# Nanobody replacements at the interface with a putative pterin-4-alpha-carbinolamine dehydratase

Target, a putative bacterial pterin-4-alpha-carbinolamine dehydratase: MATLTQEKCSACNKQSQPANAEEIAELKPQIPEWNLIEVEGEPRLQRTYAFKNFKEALAFTNQIGHLAEAEGHHPALLTEWGKVTVTWWTHTISALHRNDFIMAAKTDEIASSAN

Starting nanobody (VHH): EVQLLESGGGEVQPGGSLRLSCAASGFLIGEYVTSWYRQAPGKQREWVSTIVPSGRTIYAESVKGRFTISRDNAKNTLYLQMSSLRAEDTAVYYCAAITASDLDSGTRGIVFTEYWGQGTLVTVKP

Predicted complex (target, then binder):
């Protein structure tokens, strides 16, 4: 089984199957710093990254935006002075999909490289 | 009540080997997704390897080919066999056990349970 950072996102539509509890348990270990949260009854993956200033926070935001465009899967990004909050979920199924875990892992990879 | 206890850490020369153990009590290790993590001073905790209940194993790229995760269900113990050790492998190593369950038969209301060990220090000398 390949690591999440080496996978590419797959096409997802309304008939795609959400990640179930067992699958989430198997994927979550690769993204330990991400929180499984619930917003309006829907599960999401969320992490906040700290930066020195707004300039660096904005630069990171743009890097994640480029990743999202390259993979065809898009997050919510909240950029503030000194921090960026990234949220992944799959809105077409109102749930988590393997793609969300792939993108979370790739987001972490970009964050660790920004130093 | 529930415990994970790592052991087997120590000092080793570059190229050397160590076997880490994680003894579990209060739950059956074979029923959980179990993992090794490491944290070097001043670094983020890094995922190392996972073994799932079915026995499938997954490795971080940095350790693939050098480390082997395994378990012994009769001894309720998780192992990490480390070989070809390098200075960058110096870290506190943790084991963790994770399970998730639905509160209902959908994807909503997932309950996530995690247990963590205290860690064992591995030092690879320069």
């Amino acid at each position: 089984m390949a690591t999440l950072t080496q996978e590419k996102c797959s096409a997802c539509n309304k008939q795609s199957q959400p990640a179930n509890a067992e699958e989430i348990a198997e994927l979550k270990p690769q993204i330990p710093e991400w929180n499984l949260i619930e917003v309006e009854g829907e599960p999401r993956l969320q992490r906040t990254y700290a930066f020195k200033n707004f300039k660096e926070a904005l630069a990171f935001t743009n890097q994640i935006g480029h990743l999202a465009e390259a993979e065809g899967h898009h997050p919510a990004l909240l950029t503030e002075w000194g921090k960026v909050t990234v949220t992944w979920w799959t809105h077409t199924i109102s749930a988590l999909h393997r793609n969300d875990f792939i993108m979370a892992a790739k987001t972490d990879e970009i964050a660790s490289s920004a130093n | 009540e529930v415990q994970l206890l790592e052991s087997g850490g120590g000092e080793v020369q570059p190229g050397g080997s160590l076997r880490l153990s994680c003894a579990a009590s209060g739950f059956l290790i074979g029923e959980y997704v179990t993992s090794w993590y490491r944290q070097a001073p001043g670094k983020q905790r890094e995922w190392v390897s996972t073994i799932v209940p079915s026995g499938r194993t997954i490795y971080a790229e940095s350790v693939k080919g050098r480390f082997t995760i395994s378990r012994d269900n009769a001894k309720n113990t998780l192992y990490l066999q480390m070989s070809s050790l390098r200075a960058e492998d110096t870290a506190v190593y943790y084991c963790a056990a994770i399970t998730a369950s639905d509160l209902d038969s959908g994807t909503r209301g997932i309950v996530f349970t995690e247990y963590w060990g205290q860690g064992t220090l591995v030092t690879v000398k320069p």

The site centres on a helical stretch of the target, from Ala21 to Gln30, together with nearby loops, strands and the N-terminus. The nanobody meets it with framework residues and all three complementarity-determining regions (CDRs). Numbering is sequential along each chain and follows no antibody scheme.

All structures and outcomes here are predictions from a model, untested by experiment. Each mutant is made from and compared with the current lead, initially the starting nanobody.

## CDR3 beside target Ala21 and Leu36

Asp102Lys with Ile110Asn gives a large predicted loss. Binder Ile110 originally rests against target Leu36, while Asp102 only grazes target Ala21, and the mutant cannot be placed reliably. Losing a hydrophobic contact to a polar amide is a plausible cause, but the charge reversal may also contribute.

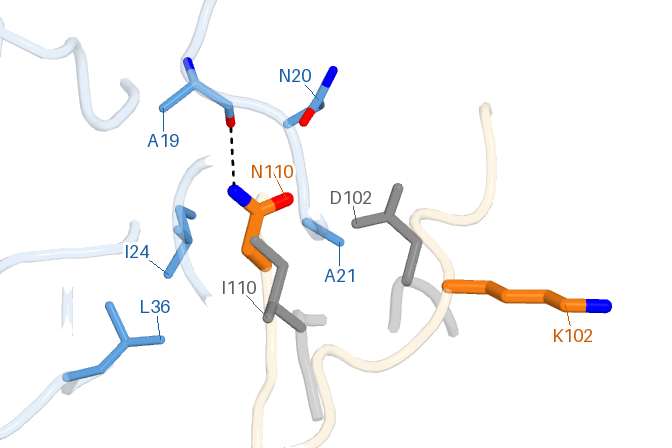
Ile110Asn and Asp102Lys near target Ala21, Ile24 and Leu36, with old side chains in gray, new ones in orange and target residues in blue. In every panel, a dashed line is a polar contact in that particular model; some don't hold up in repeat predictions, and the text doesn't count them.

Asp102Asn is predicted to be tolerated, without a gain, and is not retained. Both side chains only brush target Ala21, suggesting that the negative charge matters little in this design.

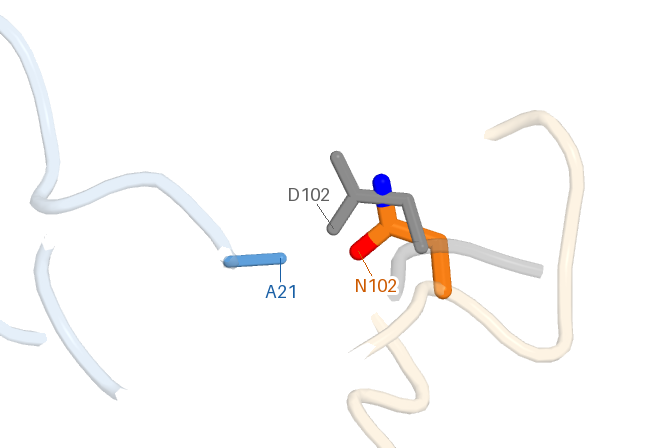
Asp102Asn beside target Ala21.

## CDR1 and CDR2 over the target helix

Val33Trp is expected to be a much weaker binder. The CDR1 valine sits against target Ala25 and Glu26, whereas tryptophan yields no dependable binding arrangement. The indole is probably too large for the space over the helix.

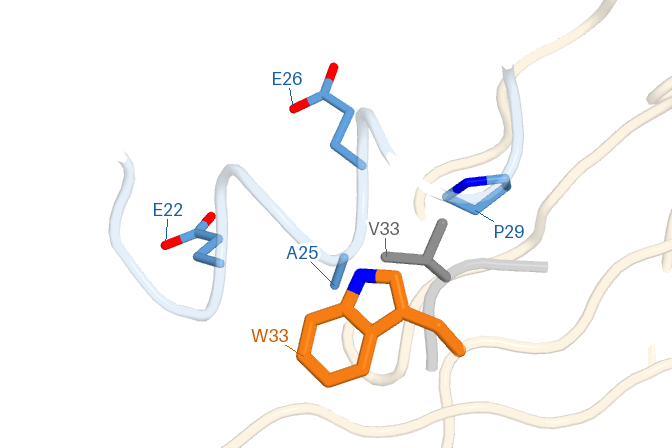
Val33Trp with target Glu22, Ala25, Glu26 and Pro29.

Val33Met is predicted to be severely damaging, and the position of the nanobody again becomes uncertain. Methionine is nonpolar and flexible, so the fit against target Ala25 and Glu26 seems to depend on the compact shape of valine.

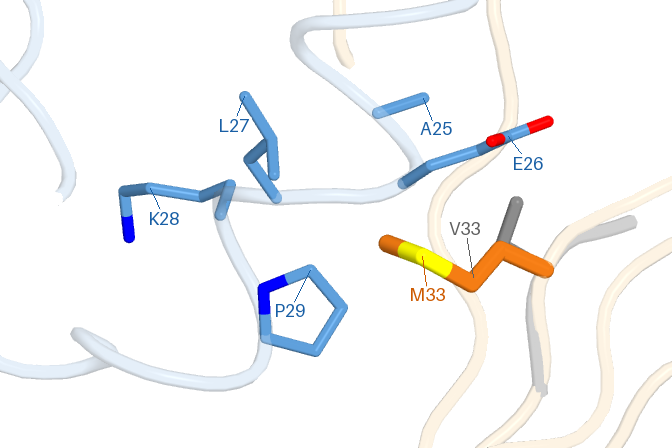
Val33Met, superimposed on the earlier design's pose, with target Ala25 through Pro29.

The Val33Tyr and Asp102Leu mutant is a poorer predicted binder. No trustworthy complex emerges to show new contacts. A ring at binder position 33 may crowd the helix, although its effect cannot be separated from that of the leucine in CDR3.

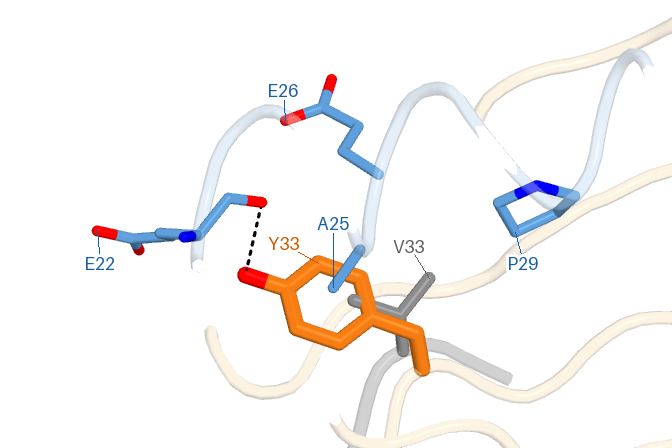
Val33Tyr with target Glu22, Ala25, Glu26 and Pro29.

Combining Thr50Ile with Asp102Val is expected to hurt greatly. In the current lead, CDR2 Thr50 makes only glancing contact with target Pro29, as Asp102 does with target Ala21. Both replacements remove polar groups, but the mutant's placement is too uncertain for contacts to explain the loss.

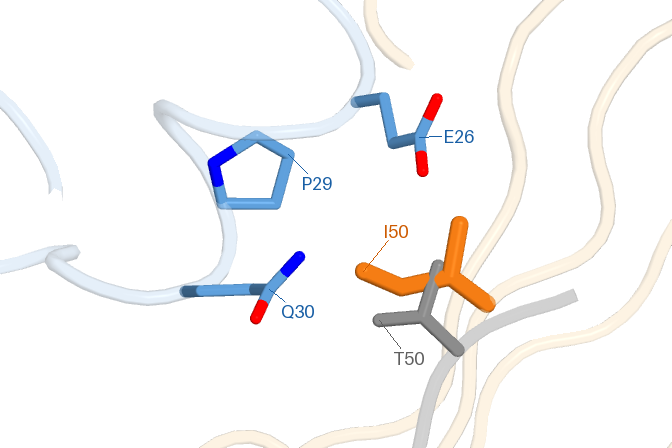
Thr50Ile with target Glu26, Pro29 and Gln30.

Val33Ala with Thr50Tyr brings a large predicted loss and leaves the binding geometry unresolved. Alanine may underfill the space over target Ala25 and Glu26, tyrosine may crowd target Pro29, or both. The starting nanobody remains the current lead.

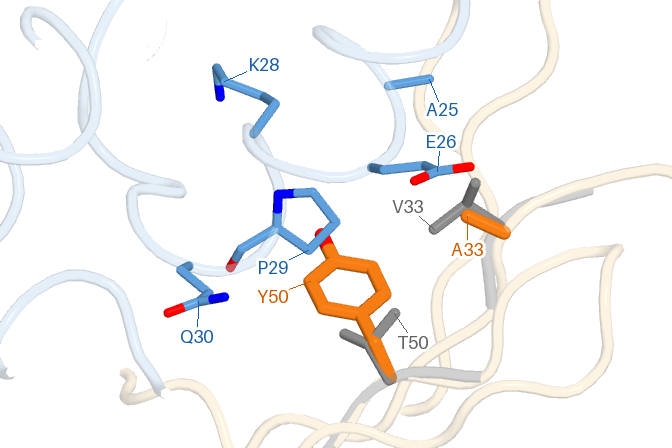
Val33Ala and Thr50Tyr, superimposed on the earlier design's pose, with target Ala25, Glu26, Lys28, Pro29 and Gln30.

## CDR3 and CDR2 along the helix

Ile98Phe gives a large predicted gain and is carried forward. This CDR3 position contacts target Ala25 and Pro29 as isoleucine, but concentrates on Pro29 as phenylalanine. Elsewhere, binder Ile58 picks up target Thr3. Aromatic rings often stack well against proline, which may explain the benefit.

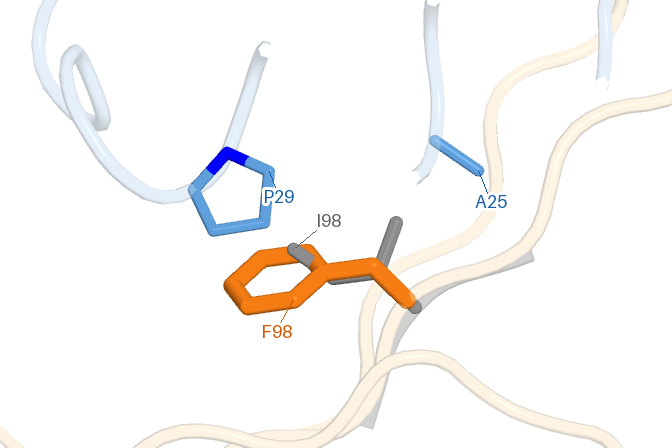
Ile98Phe with target Ala25 and Pro29.

Ala100Met is expected to be a weaker binder than the current lead. Alanine at this CDR3 position touches target Ala21, and methionine also reaches Ile24, but the nanobody shifts. Binder Val33 and Val52 lose target Glu26, which meets binder Ile58 instead, and binder Trp47 loses target Thr3. The extra reach apparently costs more than it adds.

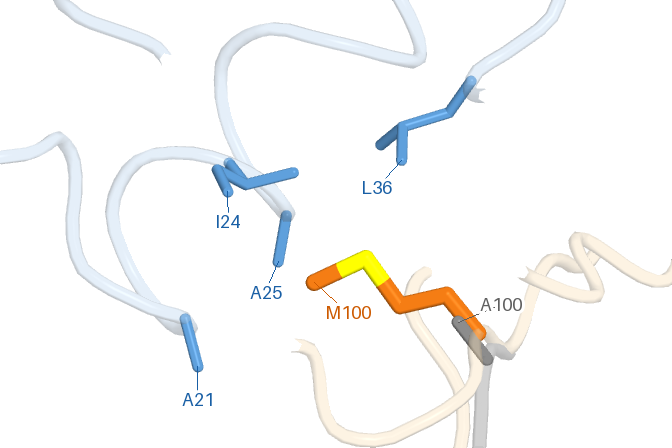
Ala100Met with target Ala21, Ile24, Ala25 and Leu36, the old binder superimposed on the new pose.

Ala100Leu is also predicted to be damaging. Leucine adds target Ile24 to the Ala21 contact and brings the same rearrangement around target Glu26 and Thr3, while binder Phe98 gains target Ala25. Together, these two mutants suggest that a small residue at position 100 lets the rest of the nanobody seat properly.

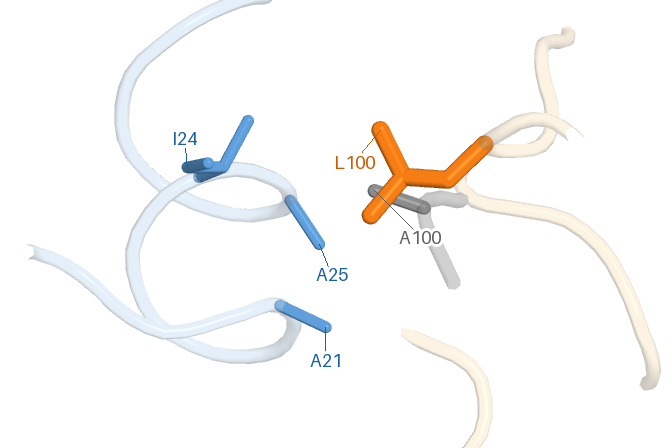
Ala100Leu with target Ala21, Ile24 and Ala25.

Arg56Lys with Ser101Trp makes a far poorer predicted binder. In CDR2, lysine keeps the salt bridge to target Glu26 and also lies against that residue. In CDR3, tryptophan only skims target Ala21, as serine does.

The nanobody nevertheless moves, separating binder Val33 and Val52 from target Glu26, and binder Trp47 from target Thr3. New contacts of binder Ile58 with target Glu26, and binder Trp116 with target Pro32, do not appear to compensate. Either replacement could drive the shift.

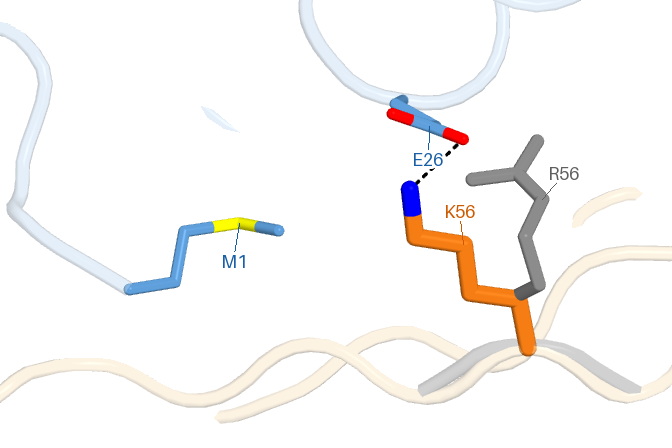
Arg56Lys with target Met1 and Glu26, the old binder superimposed on the new pose.

## The target Pro18 loop and adjoining helix

Thr107Arg is expected to help, and it joins Phe98 in the current lead. Both residues at this CDR3 position rest on target Pro18, so the contact changes lie elsewhere in the loop. Binder Asp102 now sits against target Ala21 and hydrogen-bonds to its backbone, while binder Ile110 trades target Ala21 for Pro43. The benefit may therefore come from better seating of CDR3.

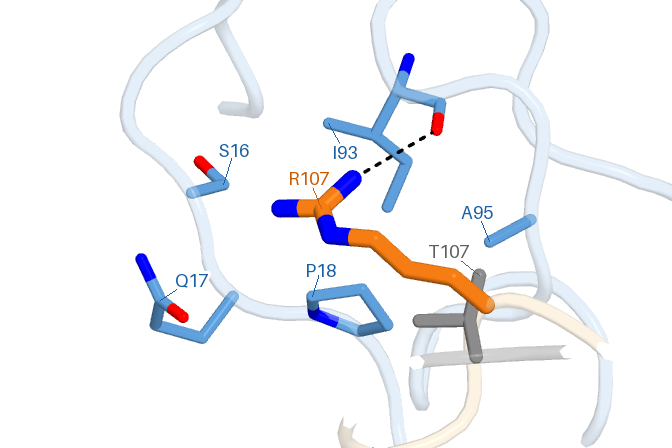
Thr107Arg with target Ser16, Gln17, Pro18, Ile93 and Ala95.

For Val33Ala with Gly106Asn, the predicted loss is large. Alanine scarcely reaches target Ala25 and Glu26, consistent with a need for valine's size. CDR3 Gly106 lightly touches target Pro18, Ala19, Asn20, Pro43 and Ala95, whereas asparagine holds no lasting contact. Binder Asp102 also loses its hold on target Ala21, and binder Arg107 leaves target Pro18. Glycine may permit the loop shape behind these contacts, but neither replacement is examined alone.

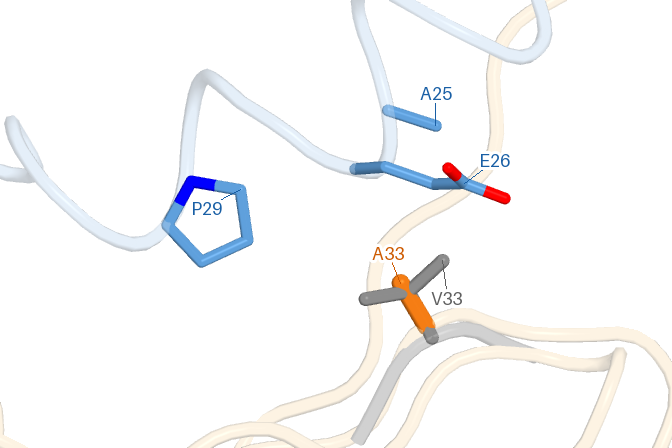
Val33Ala with target Ala25, Glu26 and Pro29.

## The CDRs around target Glu22, Glu26 and Lys28

Pro53Arg with Phe112Leu is predicted to be advantageous, and both are carried forward. CDR2 Pro53 has no stable partner, whereas arginine forms a salt bridge with target Glu22. In CDR3, leucine keeps the contact that phenylalanine makes with target Lys28, and binder Glu114 regains the salt bridge to Lys28 seen in the starting complex. Better charge pairing is a likely explanation, although neither replacement can take sole credit.

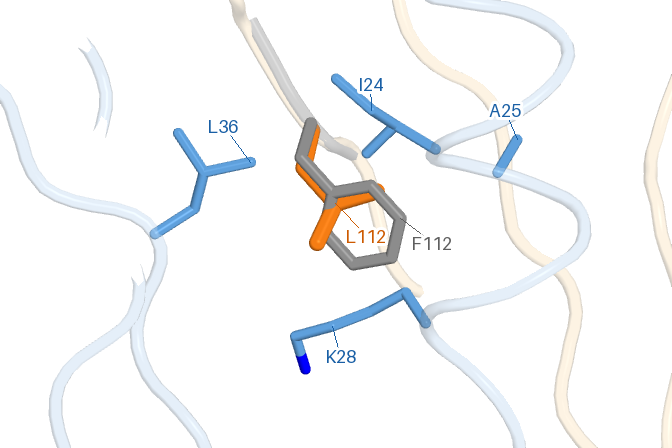
Phe112Leu with target Ile24, Ala25, Lys28 and Leu36.

Thr34Leu leaves predicted binding essentially unchanged and is not retained. Neither side chain at this CDR1 position engages the target consistently. A salt bridge between binder framework Arg45 and target Glu33 disappears without evident cost.

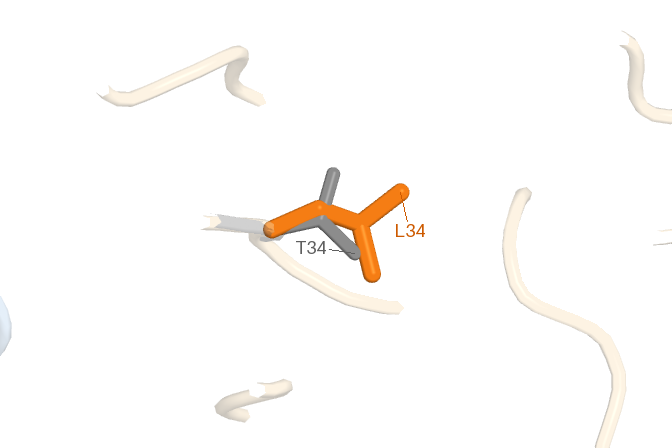
Thr34Leu, with no target residue close enough to be drawn.

The Val33Asn and Arg56Trp mutant is expected to be a much weaker binder. In the current lead, binder Val33 covers target Ala25 and Glu26, while binder Arg56 touches target Met1 and forms a salt bridge with Glu26. Neither new residue maintains a contact. The nanobody shifts, and binder Asp102 and Arg107 release target Ala21 and Pro18, respectively. Lost nonpolar packing and lost charge pairing may both contribute.

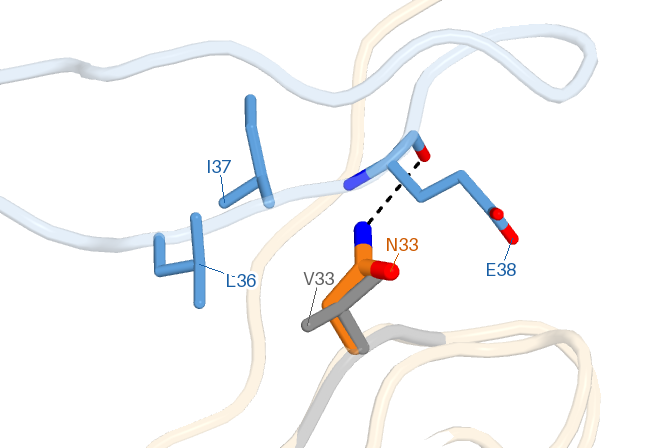
Val33Asn with target Leu36, Ile37 and Glu38, the old binder superimposed on the new pose.

## The interface as a whole

The best design carries Pro53Arg, Ile98Phe, Thr107Arg and Phe112Leu. It is a far better predicted binder than the starting nanobody, and its interface is modelled with confidence.

Final nanobody: EVQLLESGGGEVQPGGSLRLSCAASGFLIGEYVTSWYRQAPGKQREWVSTIVRSGRTIYAESVKGRFTISRDNAKNTLYLQMSSLRAEDTAVYYCAAFTASDLDSGRRGIVLTEYWGQGTLVTVKP

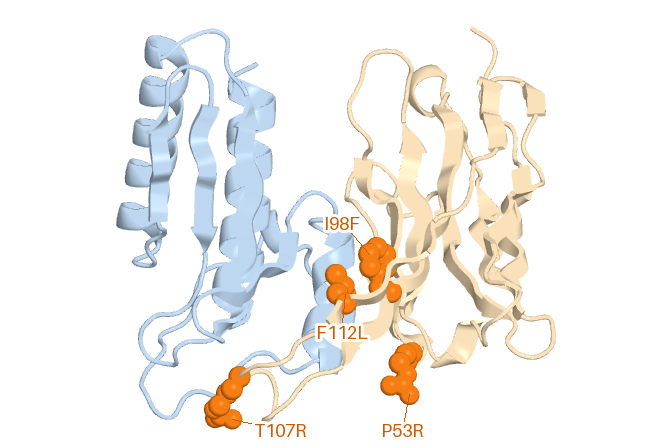
The final complex, with the target in pale blue, the binder in pale orange and side chains that differ from the start as orange spheres.

The predictions favor an aromatic cluster around target Pro29, formed by binder Phe98 and framework Tyr37 and Trp47. Only position 98 is varied here, so the framework roles rest on modelled contacts alone. Complementary charges flank this cluster, with binder Arg53 at target Glu22, binder Arg56 at target Glu26, and binder Glu114 at target Lys28.

In CDR3, the favored arrangement sets nonpolar Ile110 against target Ile24, Leu36 and Pro43. It also places binder Leu112 on target Lys28, binder Arg107 on target Pro18, and binder Asp102 in a hydrogen bond with the backbone of target Ala21.

Close to the helix, the predictions favor compact binder side chains: valine at 33 and alanine at 100. Larger residues at either position are best avoided, even when they add a local contact. Keeping binder Thr50, Arg56, Ser101, Gly106 and Ile110 is also prudent, although that evidence comes only from paired replacements.